Q: The target is an Hpt domain-containing protein from a Gemmatimonadota bacterium: MDTDLPDLDTSALDRLQQWGGTKLLSQMVRLFLDNSPARLDQIRIGLQEGLVGDAERGAHSLKSSAANVGATVVSRLAAEMEDLAGRGDMAGMEALRAGLEAAMERVRERLESVLEQMSETD

The starting design is a 91-residue minibinder: MSRFSKNYPRSVRRAARRFGRLLQRVFKKLPPKHQRELLRIAEQFADEFEEFGPEDKEEQRRALEFLLRTIAILEDFLALLERRRRRRRRR

In silico complex, binder last:
Amino acid sequence: MDTDLPDLDTSALDRLQQWGGTKLLSQMVRLFLDNSPARLDQIRIGLQEGLVGDAERGAHSLKSSAANVGATVVSRLAAEMEDLAGRGDMAGMEALRAGLEAAMERVRERLESVLEQMSETD
Amino acid sequence: MSRFSKNYPRSVRRAARRFGRLLQRVFKKLPPKHQRELLRIAEQFADEFEEFGPEDKEEQRRALEFLLRTIAILEDFLALLERRRRRRRRR
């Protein structure tokens, strides 16, 4: 597919590493990986319960955290989820959910590899 | 400080104030370009914190743990920035 976004934009990670070295980078990546399942659950449960506002907030939070670690596909899909929720388009949200979850799993694998590589350098 | 709900218990509110003071100290150590990036990260932390419900005891505990984790991140980062400033001044 010719999407113009990578699963992982390493320039975001380079910025974190430049600021606070490997420690800051690993802490931010671990925080994202630890918290993102809850944001996905918040979106899923919000859809199941018809609570679009809760789903919107979950999508907003995921958009922000994903952007900060360079998970650009997750961030874009979360932004689209947020927009759909703001319009009350629950069918559109449901149609997007599987793709968002798949993108999250792909970037999780990439970010776990990044963490493993950082532990090898020290 | 005012970003964090008044409905949280005192321990959480104290941690939130500590987070805010620490964020300001880190912010002052960064050039303007990096200041914008720090604010983006701080927004993430605030957004994540707001997802913890203030009325539920387990959510209150998790909110505190989250704040302490973000404080530790900022403390480590501040210490690094202070070391970098000291090395530059000695040259």

How does it sit on the target?

A: Every structure and outcome here comes from computational prediction, not measurement. The binder lays its second and third helices across the target's helices. On helix 2, H34, E37 and I41 gather around target W19, F45 rests on target M28 and L31, and Q44, D47, E48 and E51 meet a polar patch. Helix 3, from F66 to R84, runs along the target from D34 back to W19.

Q: Would I73L make binding worse or better?

A: Worse, by prediction. On helix 3, isoleucine rests against target Q27, while leucine also reaches L24 and M28. The wider contact doesn't explain the loss, though isoleucine's shape may fit better.

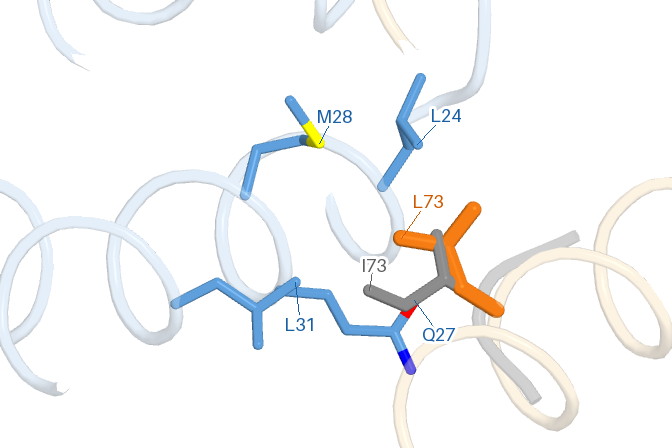
I73L beside target L24, Q27, M28 and L31, with the old side chain gray, the new one orange and target residues blue. These views use one predicted model apiece and draw its polar contacts as dashes; the text counts only contacts that most of the models share.

Q: Does L38I+L81M give better affinity than the working design, still the starting sequence?

A: No, predicted affinity is poorer. Binder position 38 only grazes target W19 either way, and M81 now brushes it too. Binder E51 gains a hydrogen bond to target S61. None of this accounts for the decline.

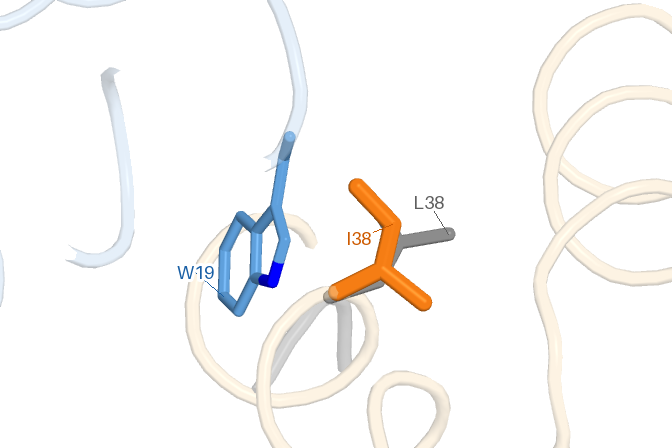
L38I beside target W19.

Q: If E51S were made, would binding suffer?

A: No, binding is predicted to improve, so E51S enters the working design. Late in helix 2, glutamate touches target R39, hydrogen-bonds to Q42 and forms a salt bridge with R57. Serine keeps only the R39 contact. Elsewhere, binder R69 settles against target D34, and binder H34 loses its hydrogen bond to target W19. Perhaps glutamate's bonds don't repay the cost of confining a long, charged side chain.

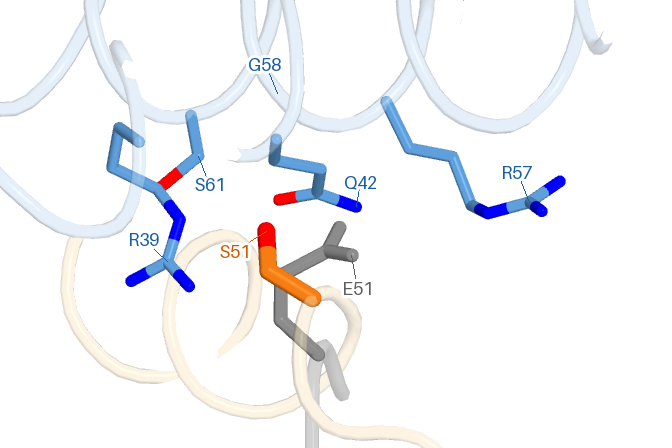
E51S among target R39, Q42 and R57.

Q: Is R62I+F77S an upgrade over the working design?

A: No, it's a large predicted downgrade, with no reliable placement on the target. Binder R62 has no steady partner, but F77 covers target W19 and G20. Trading that hydrophobic cover for a small polar group is a plausible cause, though the round doesn't separate the swaps.

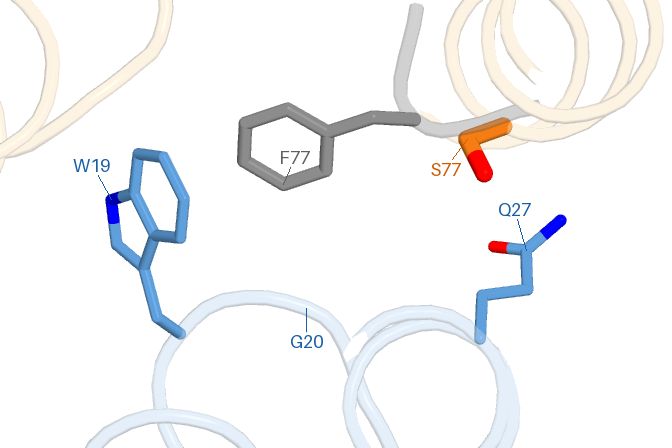
F77S laid onto the earlier design's pose, near target W19, G20 and Q27.

Q: Would D47Y+E48N make binding worse or better?

A: Far worse, as modelled. Tyrosine still leans on target H60 but lacks aspartate's hydrogen bond to it. Binder position 48 switches its hydrogen bond from target S65 to S61, and binder Q44 stops resting on S65. Removing two negative charges near the target's arginines may be the trouble.

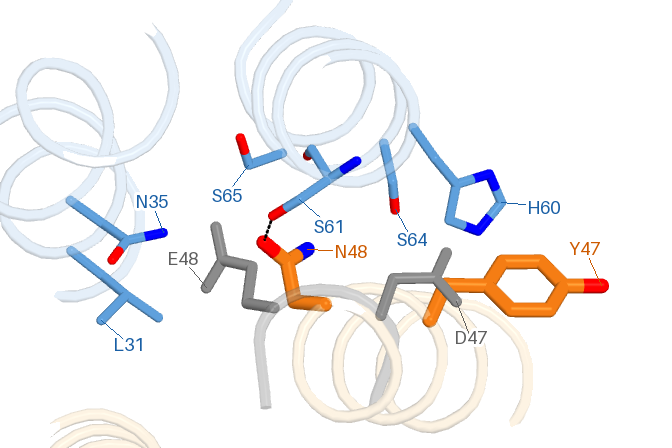
D47Y+E48N near target H60, S61 and S65.

Q: Does I73S+D76E give better affinity?

A: No, expected affinity is far poorer, and the binder's position becomes uncertain. In the working design, I73 and D76 both meet target Q27, and D76 forms a salt bridge with target K23. Serine removes nonpolar bulk and glutamate pushes the charge farther out, so either could unsettle helix 3.

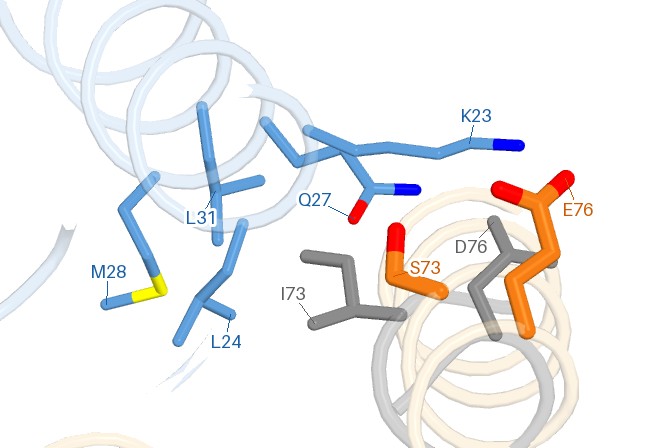
I73S+D76E laid onto the earlier design's pose, near target K23, L24 and Q27.

Q: Would binding suffer with L38I alone?

A: Yes, predicted binding suffers. In the working design, L38 lies against target W19, and isoleucine doesn't hold that contact. Branching next to the backbone may keep its bulk too far from the ring.

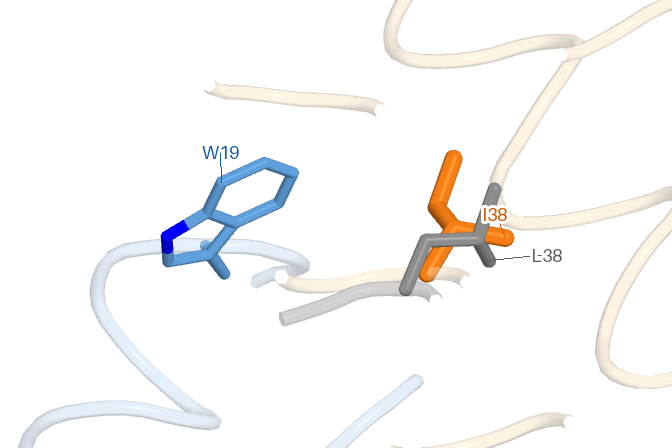
L38I on its own, beside target W19.

Q: Is F77W an upgrade?

A: No, it's a sideways move in the predictions, and isn't kept. Tryptophan still covers target W19 and G20, reaches L24 and hydrogen-bonds to the W19 backbone. However, binder E37 loses its salt bridge with target R15, and binder L38 leaves W19. The gains and losses may cancel.

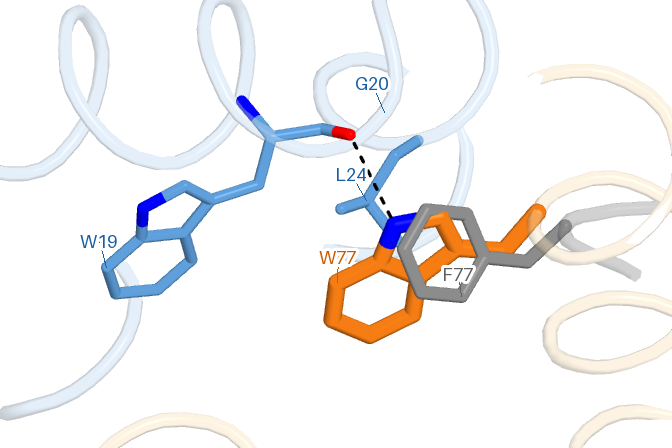
F77W against target W19, G20 and L24.

Q: Would R40K+F77L make binding worse or better?

A: Better, by prediction, and both swaps join E51S in the working design. Binder R40 only skims target N68, whereas K40 makes a backbone hydrogen bond with it. Leucine covers target W19 and G20 as phenylalanine does, suggesting that this hydrophobic spot needs no aromatic ring. Binder E37 loses its salt bridge with target R15, and binder Q44 its packing against target N68. Neither swap can be credited alone.

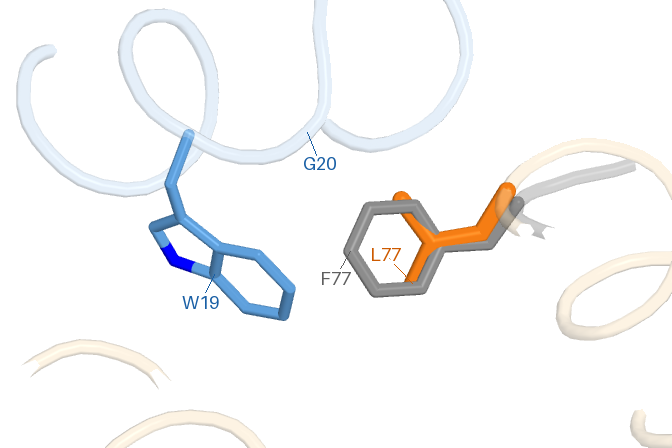
F77L against target W19 and G20.

Q: Does I41F+Q44N give better affinity than this working design?

A: No, computed affinity is poorer. In mid-helix 2, I41 touches target W19 and M28, and phenylalanine adds L16 and N68. The shorter N44 keeps the hydrogen bond to target N68 but leaves S65. Binder K40 loses its bond to N68, and binder E48 its salt bridge with target R39, which suggests the helix sits differently.

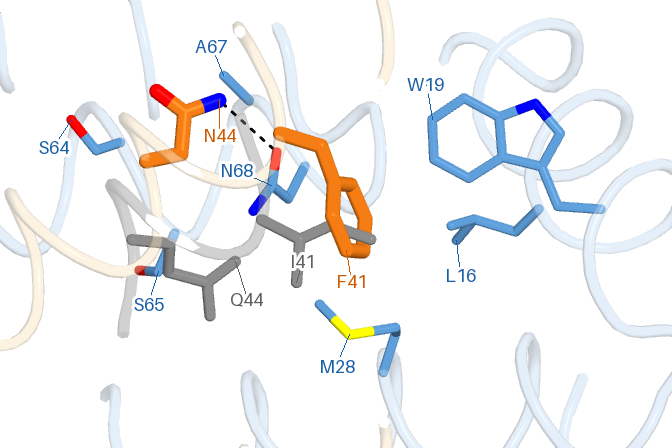
I41F+Q44N among target L16, W19, M28, S65 and N68.

Q: If L38F were made, would binding suffer?

A: No, it's expected to hold steady, and L38 stays. Both side chains lie against target W19, so this position apparently has room for a ring but gains nothing from it.

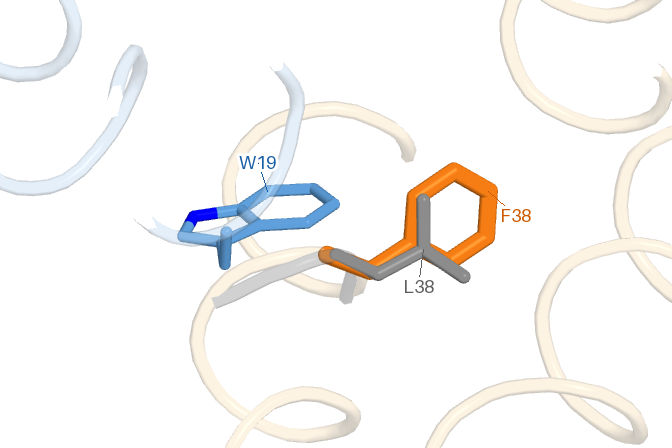
L38F beside target W19.

Q: Is I41L+F66Y an upgrade?

A: No, it's a predicted downgrade. Leucine keeps the contacts with target W19 and M28, while tyrosine on helix 3 keeps target L31 and adds N35. Yet binder L30 and H34 come away from W19, and binder K40 loses its bond to target N68. A small change in shape may disturb the neighbors, but either swap could be responsible.

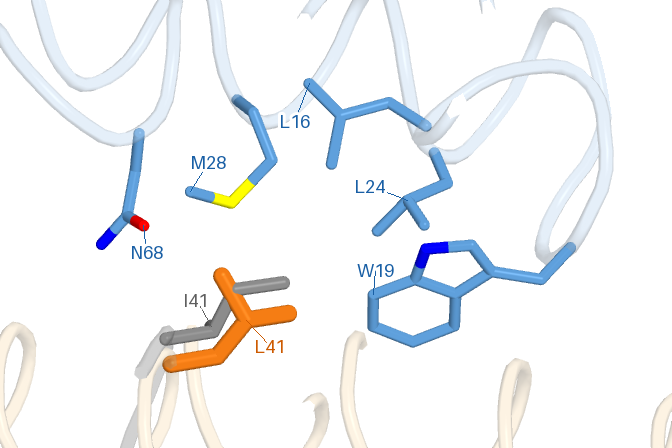
I41L among target L16, W19, M28 and N68.

Q: Would I41F by itself make binding worse or better?

A: Far worse, as modelled. The ring again adds target L16 and N68 to isoleucine's W19 and M28. Those contacts don't explain the drop, or why it exceeds that of I41F+Q44N. The site may simply suit isoleucine's compact, branched shape.

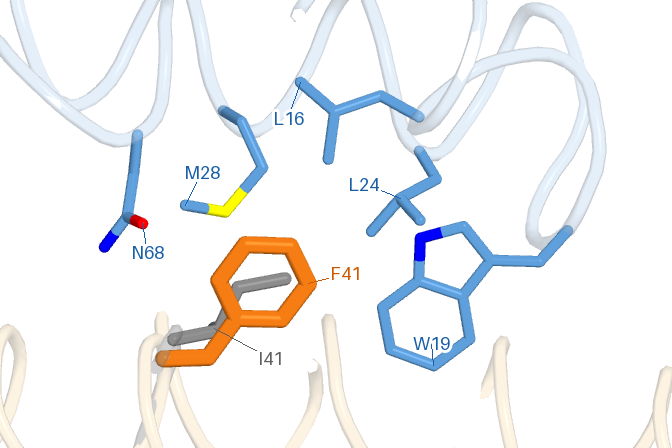
I41F among target L16, W19, M28 and N68.

Q: Does Q44N+R69H give better affinity?

A: No, predicted affinity is far poorer. Histidine, shorter than arginine and mostly uncharged, stays on target L31 but loses the salt bridge with D34. Asparagine again shifts its packing from target S65 to N68. Binder K40, D47 and E48 also lose bonds to target N68, H60 and R39, respectively, so both helices give up polar links.

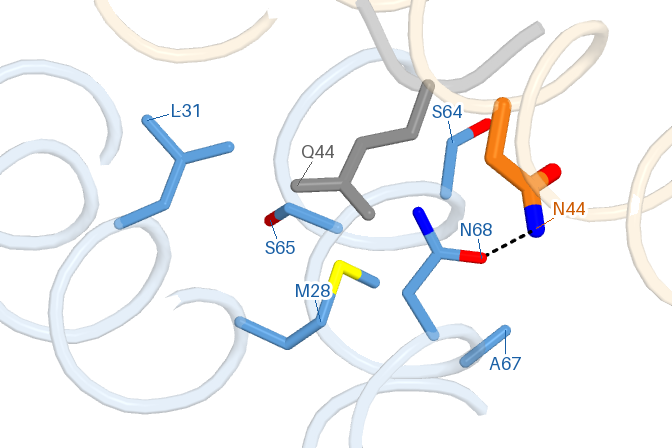
Q44N near target S64, S65 and N68.

Q: If E48K+R69Y were made, would binding suffer?

A: Yes, severely in the predictions, which settle on no dependable binding arrangement. Binder E48 pairs with target R39, and binder R69 with target D34. Lysine would put a positive charge near R39, and tyrosine offers D34 no charge. Losing both pairings probably matters, though each one's share is unknown.

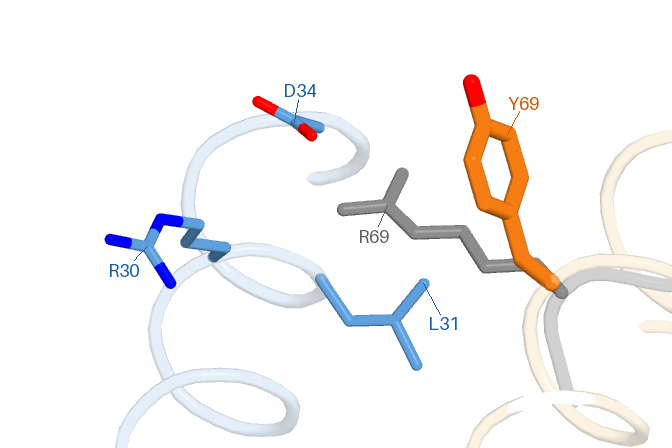
R69Y laid onto the earlier design's pose, near target R30, L31 and D34.

Q: Is P54T an upgrade?

A: No, it's computed to be a sideways move, and isn't kept. The position lies in a binder loop where neither residue holds any lasting contact with the target, which likely explains the indifference.

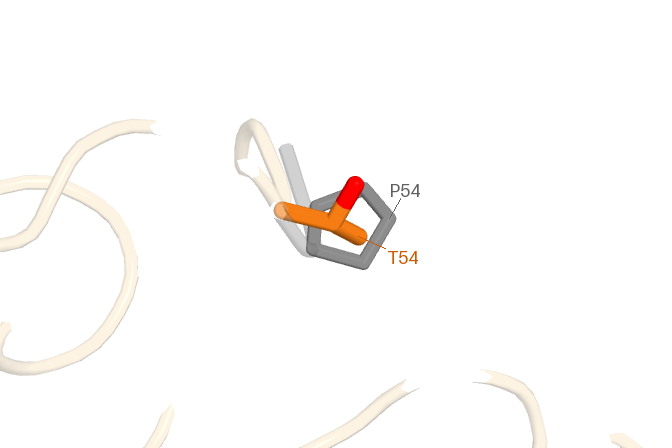
P54T, with no target residue close enough to draw.

Q: Would Q44P+D76Q make binding worse or better?

A: Far worse, by prediction. Proline touches target S64, S65 and N68 but loses glutamine's hydrogen bond to N68, and it tends to distort helices. Binder K40 loses its N68 bond too. Binder Q76 still meets target K23 and Q27 but, being neutral, forms no salt bridge with K23. Both swaps plausibly contribute.

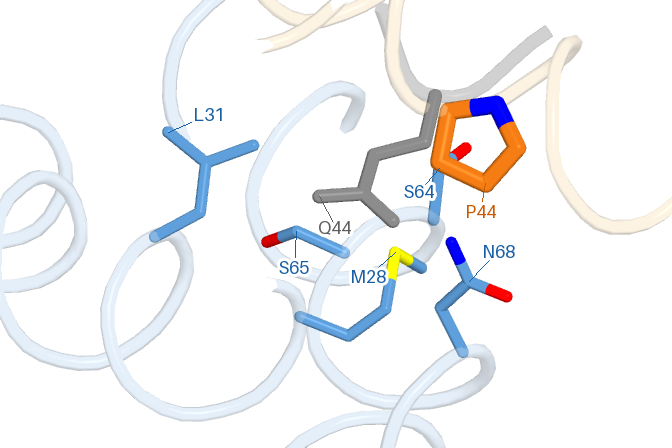
Q44P near target S64, S65 and N68.

Q: Does Q44N alone give better affinity?

A: No, modelled affinity is poorer. Asparagine keeps the hydrogen bond to target N68 but leaves S65, and binder K40, D47 and E48 again lose their bonds to target N68, H60 and R39. Glutamine's extra length may let these form together. The drop is smaller than with Q44N+R69H, suggesting that R69H does harm of its own there.

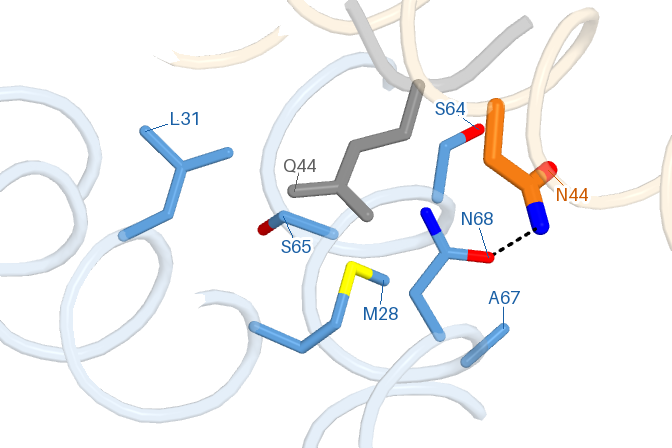
Q44N on its own, near target S64, S65 and N68.

Q: If L30A were made, would binding suffer?

A: No, it's predicted to hold steady, and L30 stays. In a binder loop, alanine gives up leucine's contact with target W19, while binder E37 regains its salt bridge with target R15. That loop contact seems dispensable.

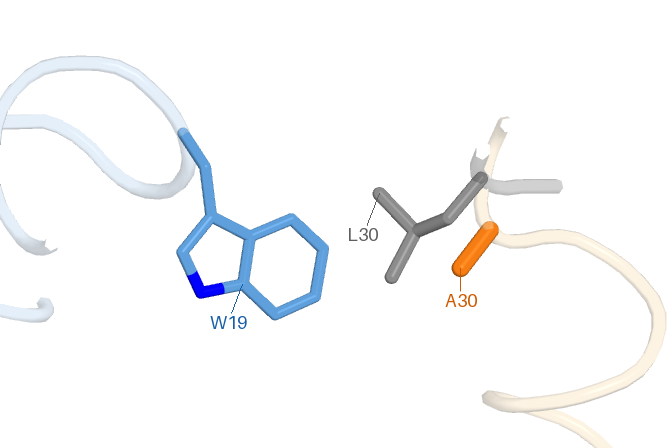
L30A near target W19.

Q: Which design comes out best overall?

A: The one carrying R40K+E51S+F77L, with a confidently modelled interface and better predicted binding than the start: MSRFSKNYPRSVRRAARRFGRLLQRVFKKLPPKHQRELLKIAEQFADEFESFGPEDKEEQRRALEFLLRTIAILEDLLALLERRRRRRRRR

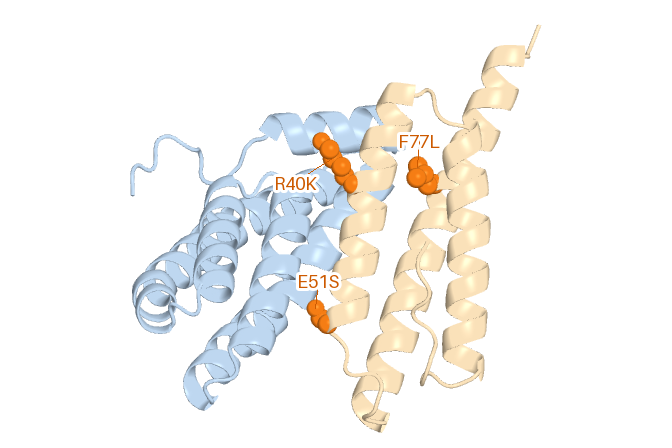
The whole final complex, with the target pale blue, the binder pale orange and the side chains changed by R40K+E51S+F77L as orange spheres.

Q: So what does this target want from a binder?

A: The predictions favor well-fitted hydrophobic side chains along target W19, G20, Q27, M28 and L31. On the binder, that means isoleucine at 41 and 73, with F45 and F66 alongside, and leucine or an aromatic ring at 38 and 77. The best design pairs L77 with K40.

Around that core, they favor glutamine at binder position 44 for target S64, S65 and N68, and a small serine at 51. They also favor keeping binder D47 against target H60, and binder E48, R69 and D76 opposite target R39, D34 and K23, although that evidence comes from paired swaps.

They argue against a ring at binder position 41, isoleucine at 38, leucine at 73 and a shorter amide at 44. Paired swaps also caution against serine at 73 or 77, proline at 44, and removing or reversing the matched charges. Touching more of this target does not by itself improve predicted binding.